# Reading a nanobody's interface with an enterococcal PRD protein

The starting design was a 115-residue nanobody, placed against a largely helical surface of a PRD domain-containing protein from Enterococcus.

Target sequence: MHLTLMMTKIIQDVIGIIESELAITFKKDSFNYSRFITHLRHLIQRQVRDQQIFSDNSELYSTVRLQYPKVAACVDKIDAYFEKEYHWKYSDEEKLYLIMHINRVCAEN

Starting nanobody: QVQLQESGGGLVQAGGSLRLSCAASGSISDALGITWYRQAPGKQREWVATMFSNGLIFYASSVEGRFTLSRDNAKNTVYLQMNSLKPEDTAVYYCNLVLPGGGYWGQGTQVTVSS

Modelled complex:
Amino acid sequence: MHLTLMMTKIIQDVIGIIESELAITFKKDSFNYSRFITHLRHLIQRQVRDQQIFSDNSELYSTVRLQYPKVAACVDKIDAYFEKEYHWKYSDEEKLYLIMHINRVCAEN
Amino acid sequence: QVQLQESGGGLVQAGGSLRLSCAASGSISDALGITWYRQAPGKQREWVATMFSNGLIFYASSVEGRFTLSRDNAKNTVYLQMNSLKPEDTAVYYCNLVLPGGGYWGQGTQVTVSS
Repeated sequence: MHLTLMMTKIIQDVIGIIESELAITFKKDSFNYSRFITHLRHLIQRQVRDQQIFSDNSELYSTVRLQYPKVAACVDKIDAYFEKEYHWKYSDEEKLYLIMHINRVCAEN
Repeated sequence: QVQLQESGGGLVQAGGSLRLSCAASGSISDALGITWYRQAPGKQREWVATMFSNGLIFYASSVEGRFTLSRDNAKNTVYLQMNSLKPEDTAVYYCNLVLPGGGYWGQGTQVTVSS
């Protein structure tokens, strides 16, 4: 119950950051949006359950940031939101996957 | 449910070539892509190359220009063509799905490059 309300608030805040930073409006009844929300739930749950992912993907992460600089900047703001509000830290691998998930859902709009 | 199987490793002389295969046993349409890693004895697993589902391909700087990813959709298989092999390329090579939260590591396929 407590986690469900917290999850809903975090997802709304993250969606708001993305829509603002990328100047988009999600089609919230789409399959692609639902799939993206599932990814966000897992990302949040890993921090709540202390199941953070460790990876040696920093080279790939750096290259992907160069490919998608606007999405990367958006993910940096999401990362700052998580740190400020919840004191959560995400690895380069998790931020990389978030870049690619956001890019996929936005491209399929 | 999706299982990936690596194959195509072997012993080759420096300067030689090998083609590795990563065959999927089910649909990979929900994954962000397929990625190759390698691990030499006593070293940490090292990223090699990634093919994203949107068609973008990235290579580690240590292999760029020598390794090439390709895909055969009919066989549901991704190939890693390795040319101009060096002894430093000796490792067990693994493929995995690009998924949040990691994937499952198989036994891999051994590549040994002799001078």

Numbering runs sequentially along each chain, without an antibody scheme. All structures and all changes in binding were computed, not measured.

In CDR1, the binder's D30 formed a salt bridge with target R35, while L32 lay against target M100, H101 and R104. In CDR2, F52 and F58 covered a mostly nonpolar patch around target L60 and V64. In CDR3, V98 and P100 rested on target Y97. The framework took part too, with Y37, W47 and S61 meeting target N57, E59 and L60. Each variant was built on, and compared with, the best design so far, called the working design.

## CDR3 and the aromatic side chains of CDR2

V98R+G101S was far superior to the start by the score. The binder's valine had simply leaned on target Y97. Arginine kept that contact, reached target I53 and formed salt bridges with target E93 and E94, although it lay near the positive target R46. Serine packed against target H42, where glycine had offered little. Charge pairing is a plausible source of the gain, but the two changes were not separated. Both entered the working design.

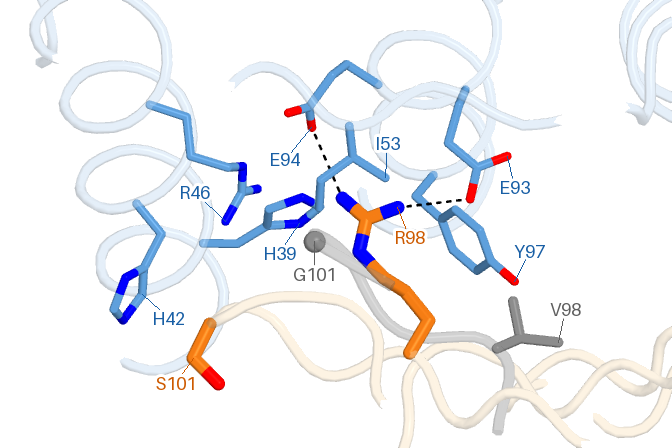
V98R+G101S near target H42, R46, E93, E94 and Y97, with old side chains in gray, new ones in orange and target residues in blue. Only one of the repeated predictions is pictured each time, with dashes for its possible hydrogen bonds; the discussion ignores those that don't recur across predictions.

F52I+P100T was strongly disfavored by the calculation. The binder's F52 had spanned target L60, V64, L96, Y97 and M100, whereas isoleucine met only Y68 and M100. Threonine kept proline's contact with target T38 but lost H39 and a backbone hydrogen bond to R46. The pose shifted, perhaps because both loops had less grip, and the pair was dropped.

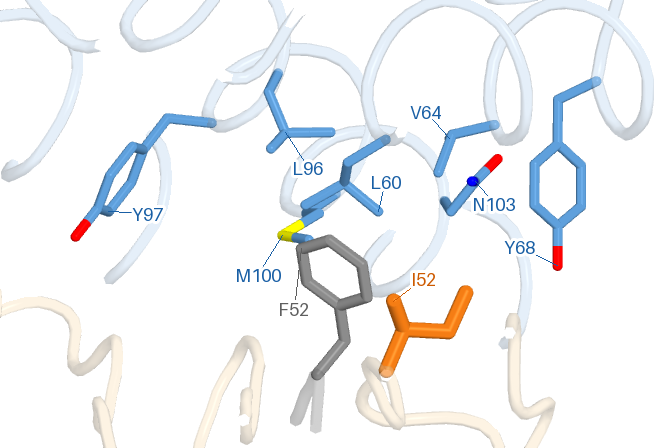
F52I among target L60, V64, Y68, L96, Y97 and M100.

By the model, F58Y+P100I was more likely to bind. Tyrosine preserved the ring's packing on target L60, T63 and Q67 and added a hydrogen bond to Q67. Isoleucine gave up proline's backbone bond to target R46 but extended the packing from T38 and H39 to R35. Either addition could have helped, and the working design took both.

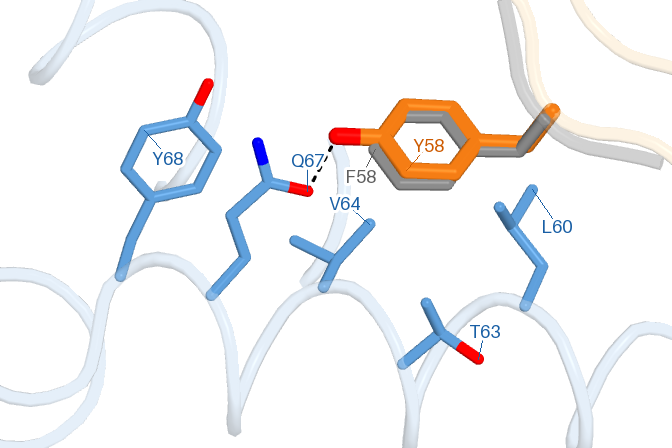
F58Y beside target L60, T63, V64 and Q67.

Y58R+S101T scored about level with the working design. Arginine still touched target L60 and hydrogen-bonded to Q67, but lost the packing on T63 and Q67. Threonine traded serine's backbone bond to target R46 for contact with H42. New contacts elsewhere, including a hydrogen bond from binder N54 to target Y68, may have offset the losses. Neither change was kept.

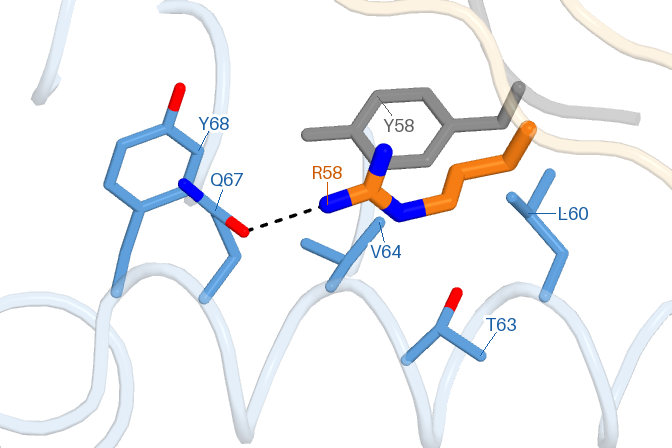
Y58R with target L60, T63, Q67 and Y68.

The calculation went heavily against F52Y+R98H. Tyrosine held only target L60 and M100 of the patch that phenylalanine had covered, suggesting a poor home for a hydroxyl. Histidine stayed on target Y97 and bonded to H101, but this shorter, mostly neutral side chain lost the salt bridges to E93 and E94. Either loss could explain the result, and the variant was discarded.

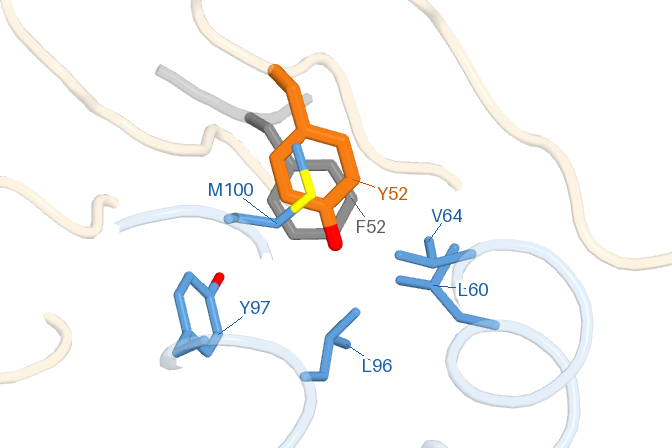
F52Y against target L60, V64, L96, Y97 and M100.

Y58H+I100V left the score essentially unchanged and was not adopted. Histidine, like arginine before it, retained target L60 and the hydrogen bond to Q67, so those contacts did not require tyrosine. Valine, a carbon shorter than isoleucine, kept target H39 but let go of R35 and T38. The pair evidently tolerated some loss of packing.

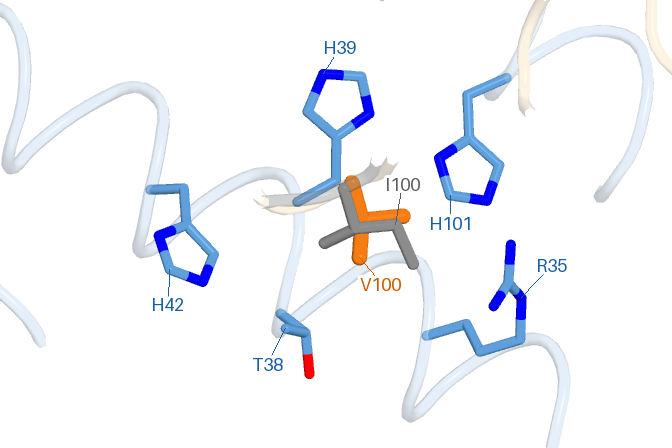
I100V near target R35, T38, H39 and H42.

## The CDR3 tip and its surroundings

With I100R+S101M, binding became much less likely, by the model. The packing on target R35, T38 and H39 and the backbone bond to R46 disappeared, and neither new side chain settled against the target. The pose moved, and binder Y58 lost its bond to target Q67. Arginine may have been repelled by the target's arginines, or methionine may have been too long. The working design stood.

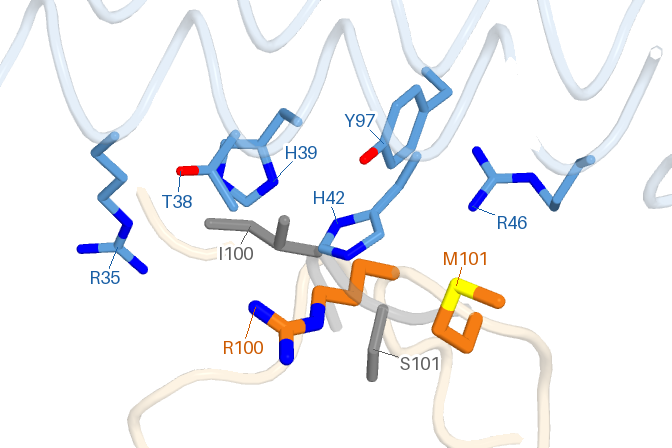
I100R+S101M with target R35, T38, H39, H42 and R46.

T35V+S101F proved far inferior by the score and was set aside. Binder position 35, in CDR1, only grazed target Y97 before and after. Phenylalanine packed on target H42 in place of serine's backbone bond to R46, while binder R98 lost target I53 and its salt bridge to E94. The bulky ring may have disturbed CDR3, although an effect of valine within the nanobody could not be excluded.

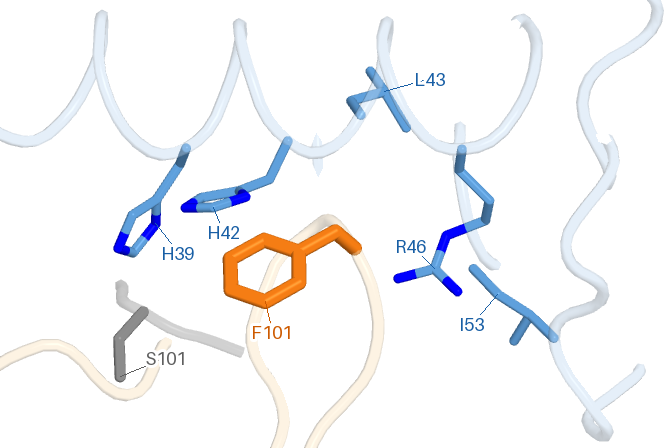
S101F near target H39, H42, L43, R46 and I53, with the old binder superimposed on the new pose.

F52I+I100E was disfavored by the calculation and went no further. Isoleucine at 52 retained only target M100. Glutamate exchanged packing on target R35 and T38 for hydrogen bonds to H39 and H101, and its backbone bonded to R46 as binder S101 let go. These polar contacts apparently could not make up for the lost packing, though glutamate's own effect remained unknown.

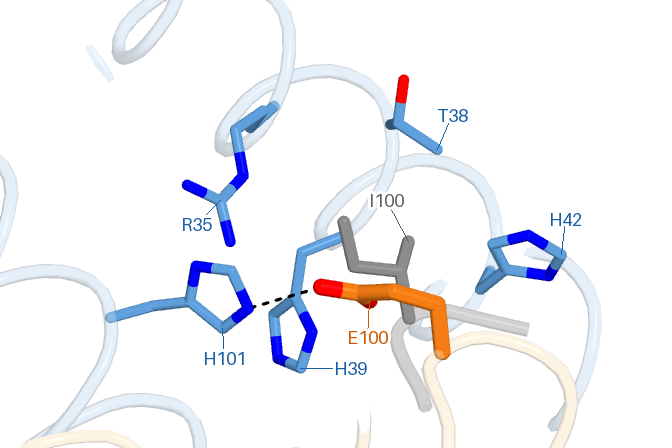
I100E among target R35, T38, H39, H42 and H101.

## Where CDR1, CDR2 and CDR3 meet the target's polar residues

L32Y+S53T came out far inferior by the score. The binder's L32 had fitted against target H39, Y97 and H101, while S53 had just brushed R104. The variant could not be placed with confidence, so there were no reliable new contacts to explain the result. Crowding by tyrosine was one possibility. The pair was not retained.

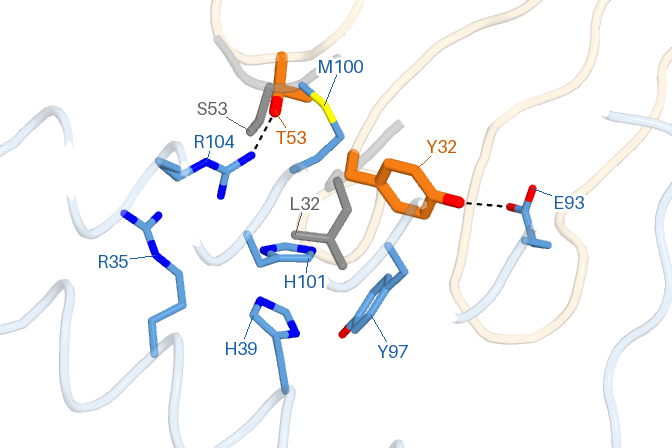
L32Y+S53T with target R35, H39, Y97, H101 and R104.

The calculation had no real preference between S53A+S101T and the working design, which stayed in place. Alanine packed on target R104, where serine had made only a glancing contact. Threonine touched target H42 and this time preserved the backbone bond to R46. Its second appearance in a neutral variant suggested that position 101 had room for an extra methyl group.

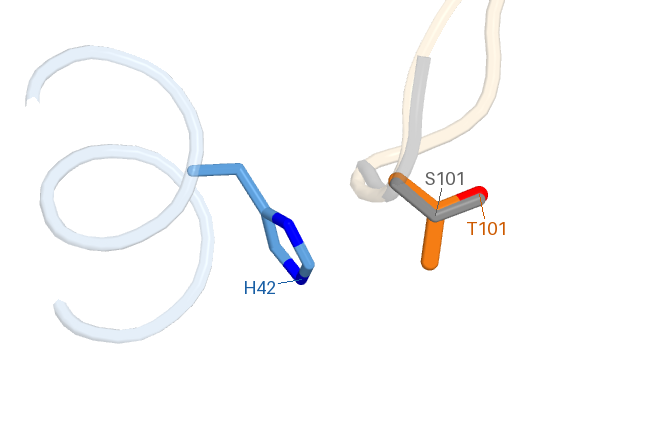
S101T beside target H42.

I100V+G103A was about as likely to bind as the working design, by the model. Valine held target T38 and H39 but fell short of R35. Alanine, further along CDR3, turned glycine's faint contact with target I53 into packing. A small loss and a small gain may have cancelled, or both may have mattered little. Neither change was carried forward.

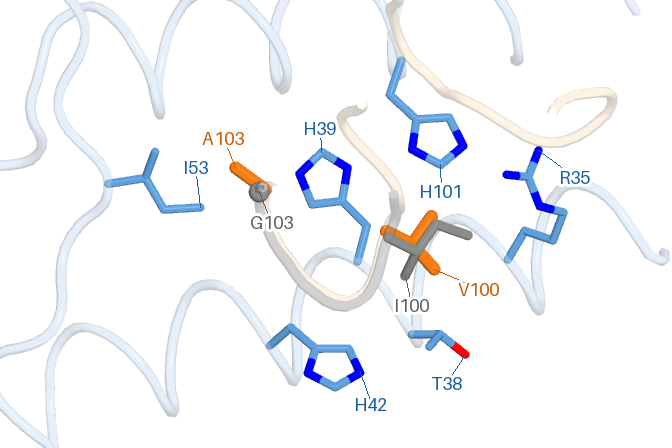
I100V+G103A with target R35, T38, H39 and I53.

The calculation favored L32D+N54Q. Leucine had offered only nonpolar contact with target H39, Y97 and H101. Aspartate kept the packing on Y97 and H101, hydrogen-bonded to H101 and formed salt bridges with target R35 and R104. Glutamine packed on R104, whereas asparagine had scarcely reached the target. Binder F52 lost target V64, but an acid between two arginines probably outweighed that, with glutamine's share unresolved. Both changes joined the working design.

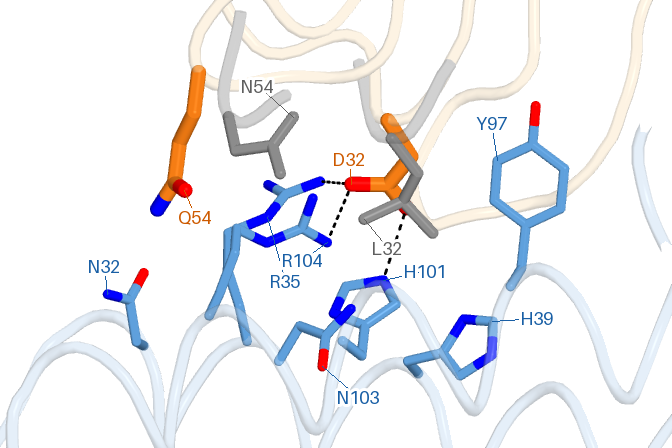
L32D+N54Q among target R35, H39, Y97, H101 and R104.

D30E+S53D made no appreciable difference to the score and was left out. Glutamate kept the backbone bond to target R35 and added a salt bridge. Aspartate replaced the hydrogen bond that serine now made to target R104 with packing and another salt bridge. Binder D32 already engaged both arginines, which may be why further negative charge brought no predicted benefit.

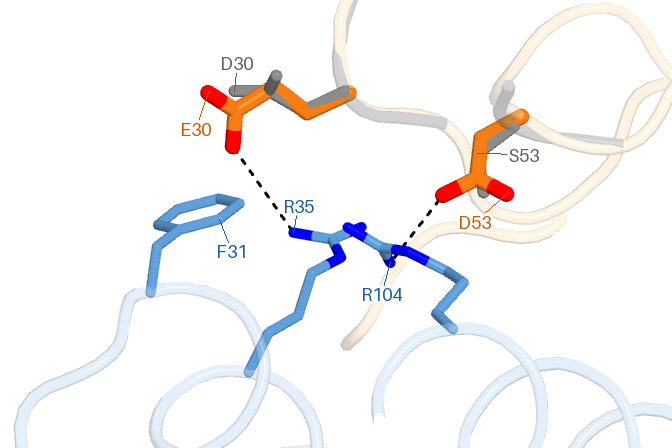
D30E+S53D with target F31, R35 and R104.

By the model, F52I+I100H was less likely to bind. Isoleucine at 52 kept target Y97 and M100 but lost L60 and L96. Histidine preserved the packing at position 100, adding target H42 and a backbone bond to R46, while binder D32 gained a hydrogen bond to target H39 and lost its salt bridge to R104. F52I had now accompanied three different changes at 100, each time with a decline, making it the likely liability. The working design was unchanged.

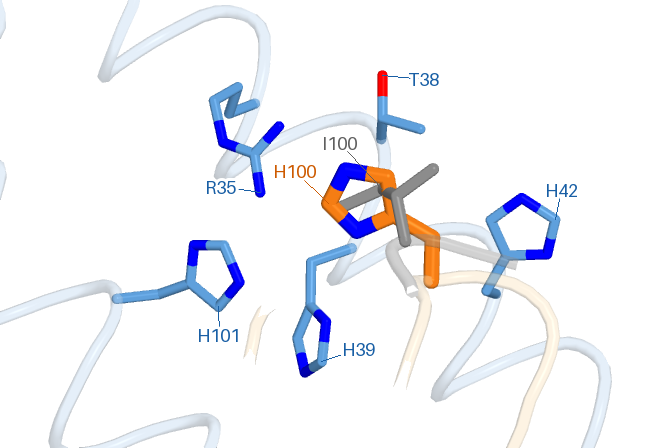
I100H near target R35, T38, H39, H42 and H101.

D32Q+R98K was strongly disfavored by the calculation and was not kept. Neutral glutamine lost aspartate's salt bridges to target R35 and R104 and found no stable partner. The nanobody adopted a different pose, with lysine against target D56 instead of E93 and E94. Both charged anchors had changed together, so this did not establish whether lysine alone could replace arginine.

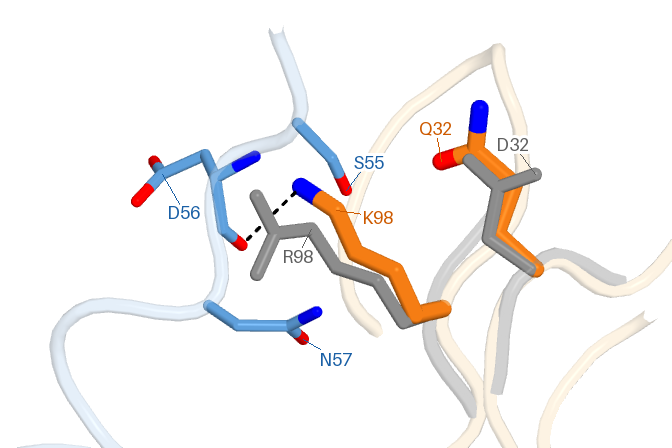
D32Q+R98K with target S55, D56 and N57, the old binder being superimposed on the new pose.

## What this surface asks of a binder

The best design carried L32D+N54Q+F58Y+V98R+P100I+G101S. It was far superior to the start by the score, and its interface was predicted with confidence.

Final nanobody: QVQLQESGGGLVQAGGSLRLSCAASGSISDADGITWYRQAPGKQREWVATMFSQGLIYYASSVEGRFTLSRDNAKNTVYLQMNSLKPEDTAVYYCNLRLISGGYWGQGTQVTVSS

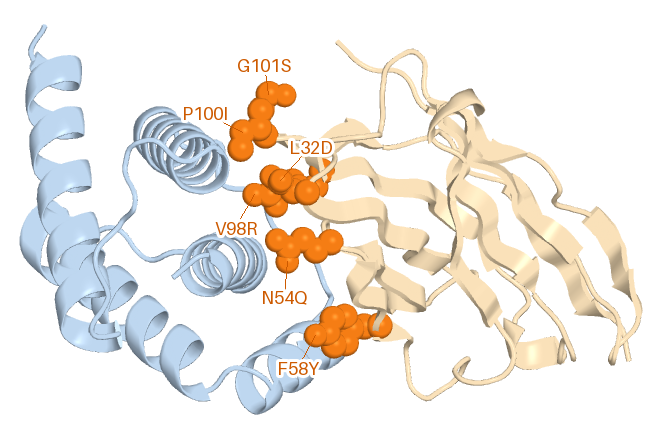
The final complex, with the target in pale blue, the binder in pale orange and side chains that differ from the start as orange spheres.

The predictions favor a nonpolar center with matched charges on either side, although every change was tested in a pair. The center is binder F52 on target L60, L96, Y97 and M100, supported by framework W47 and S61 around target E59. The charges are binder R98, facing target E93 and E94, and binder D32, between target R35 and R104.

Around these, the predictions favor a side chain at binder position 58 that covers target L60 and hydrogen-bonds to Q67, a role filled by tyrosine, histidine or arginine. Isoleucine or valine suits position 100, against target T38 and H39, and serine or threonine suits 101. Glutamine at 54 can rest on target R104.

They argue against replacing F52 or R98, placing tyrosine or glutamine at 32, putting arginine at 100 or adding bulk at 101. Once D32 is present, extra salt bridges to the same target arginines offer no predicted advantage.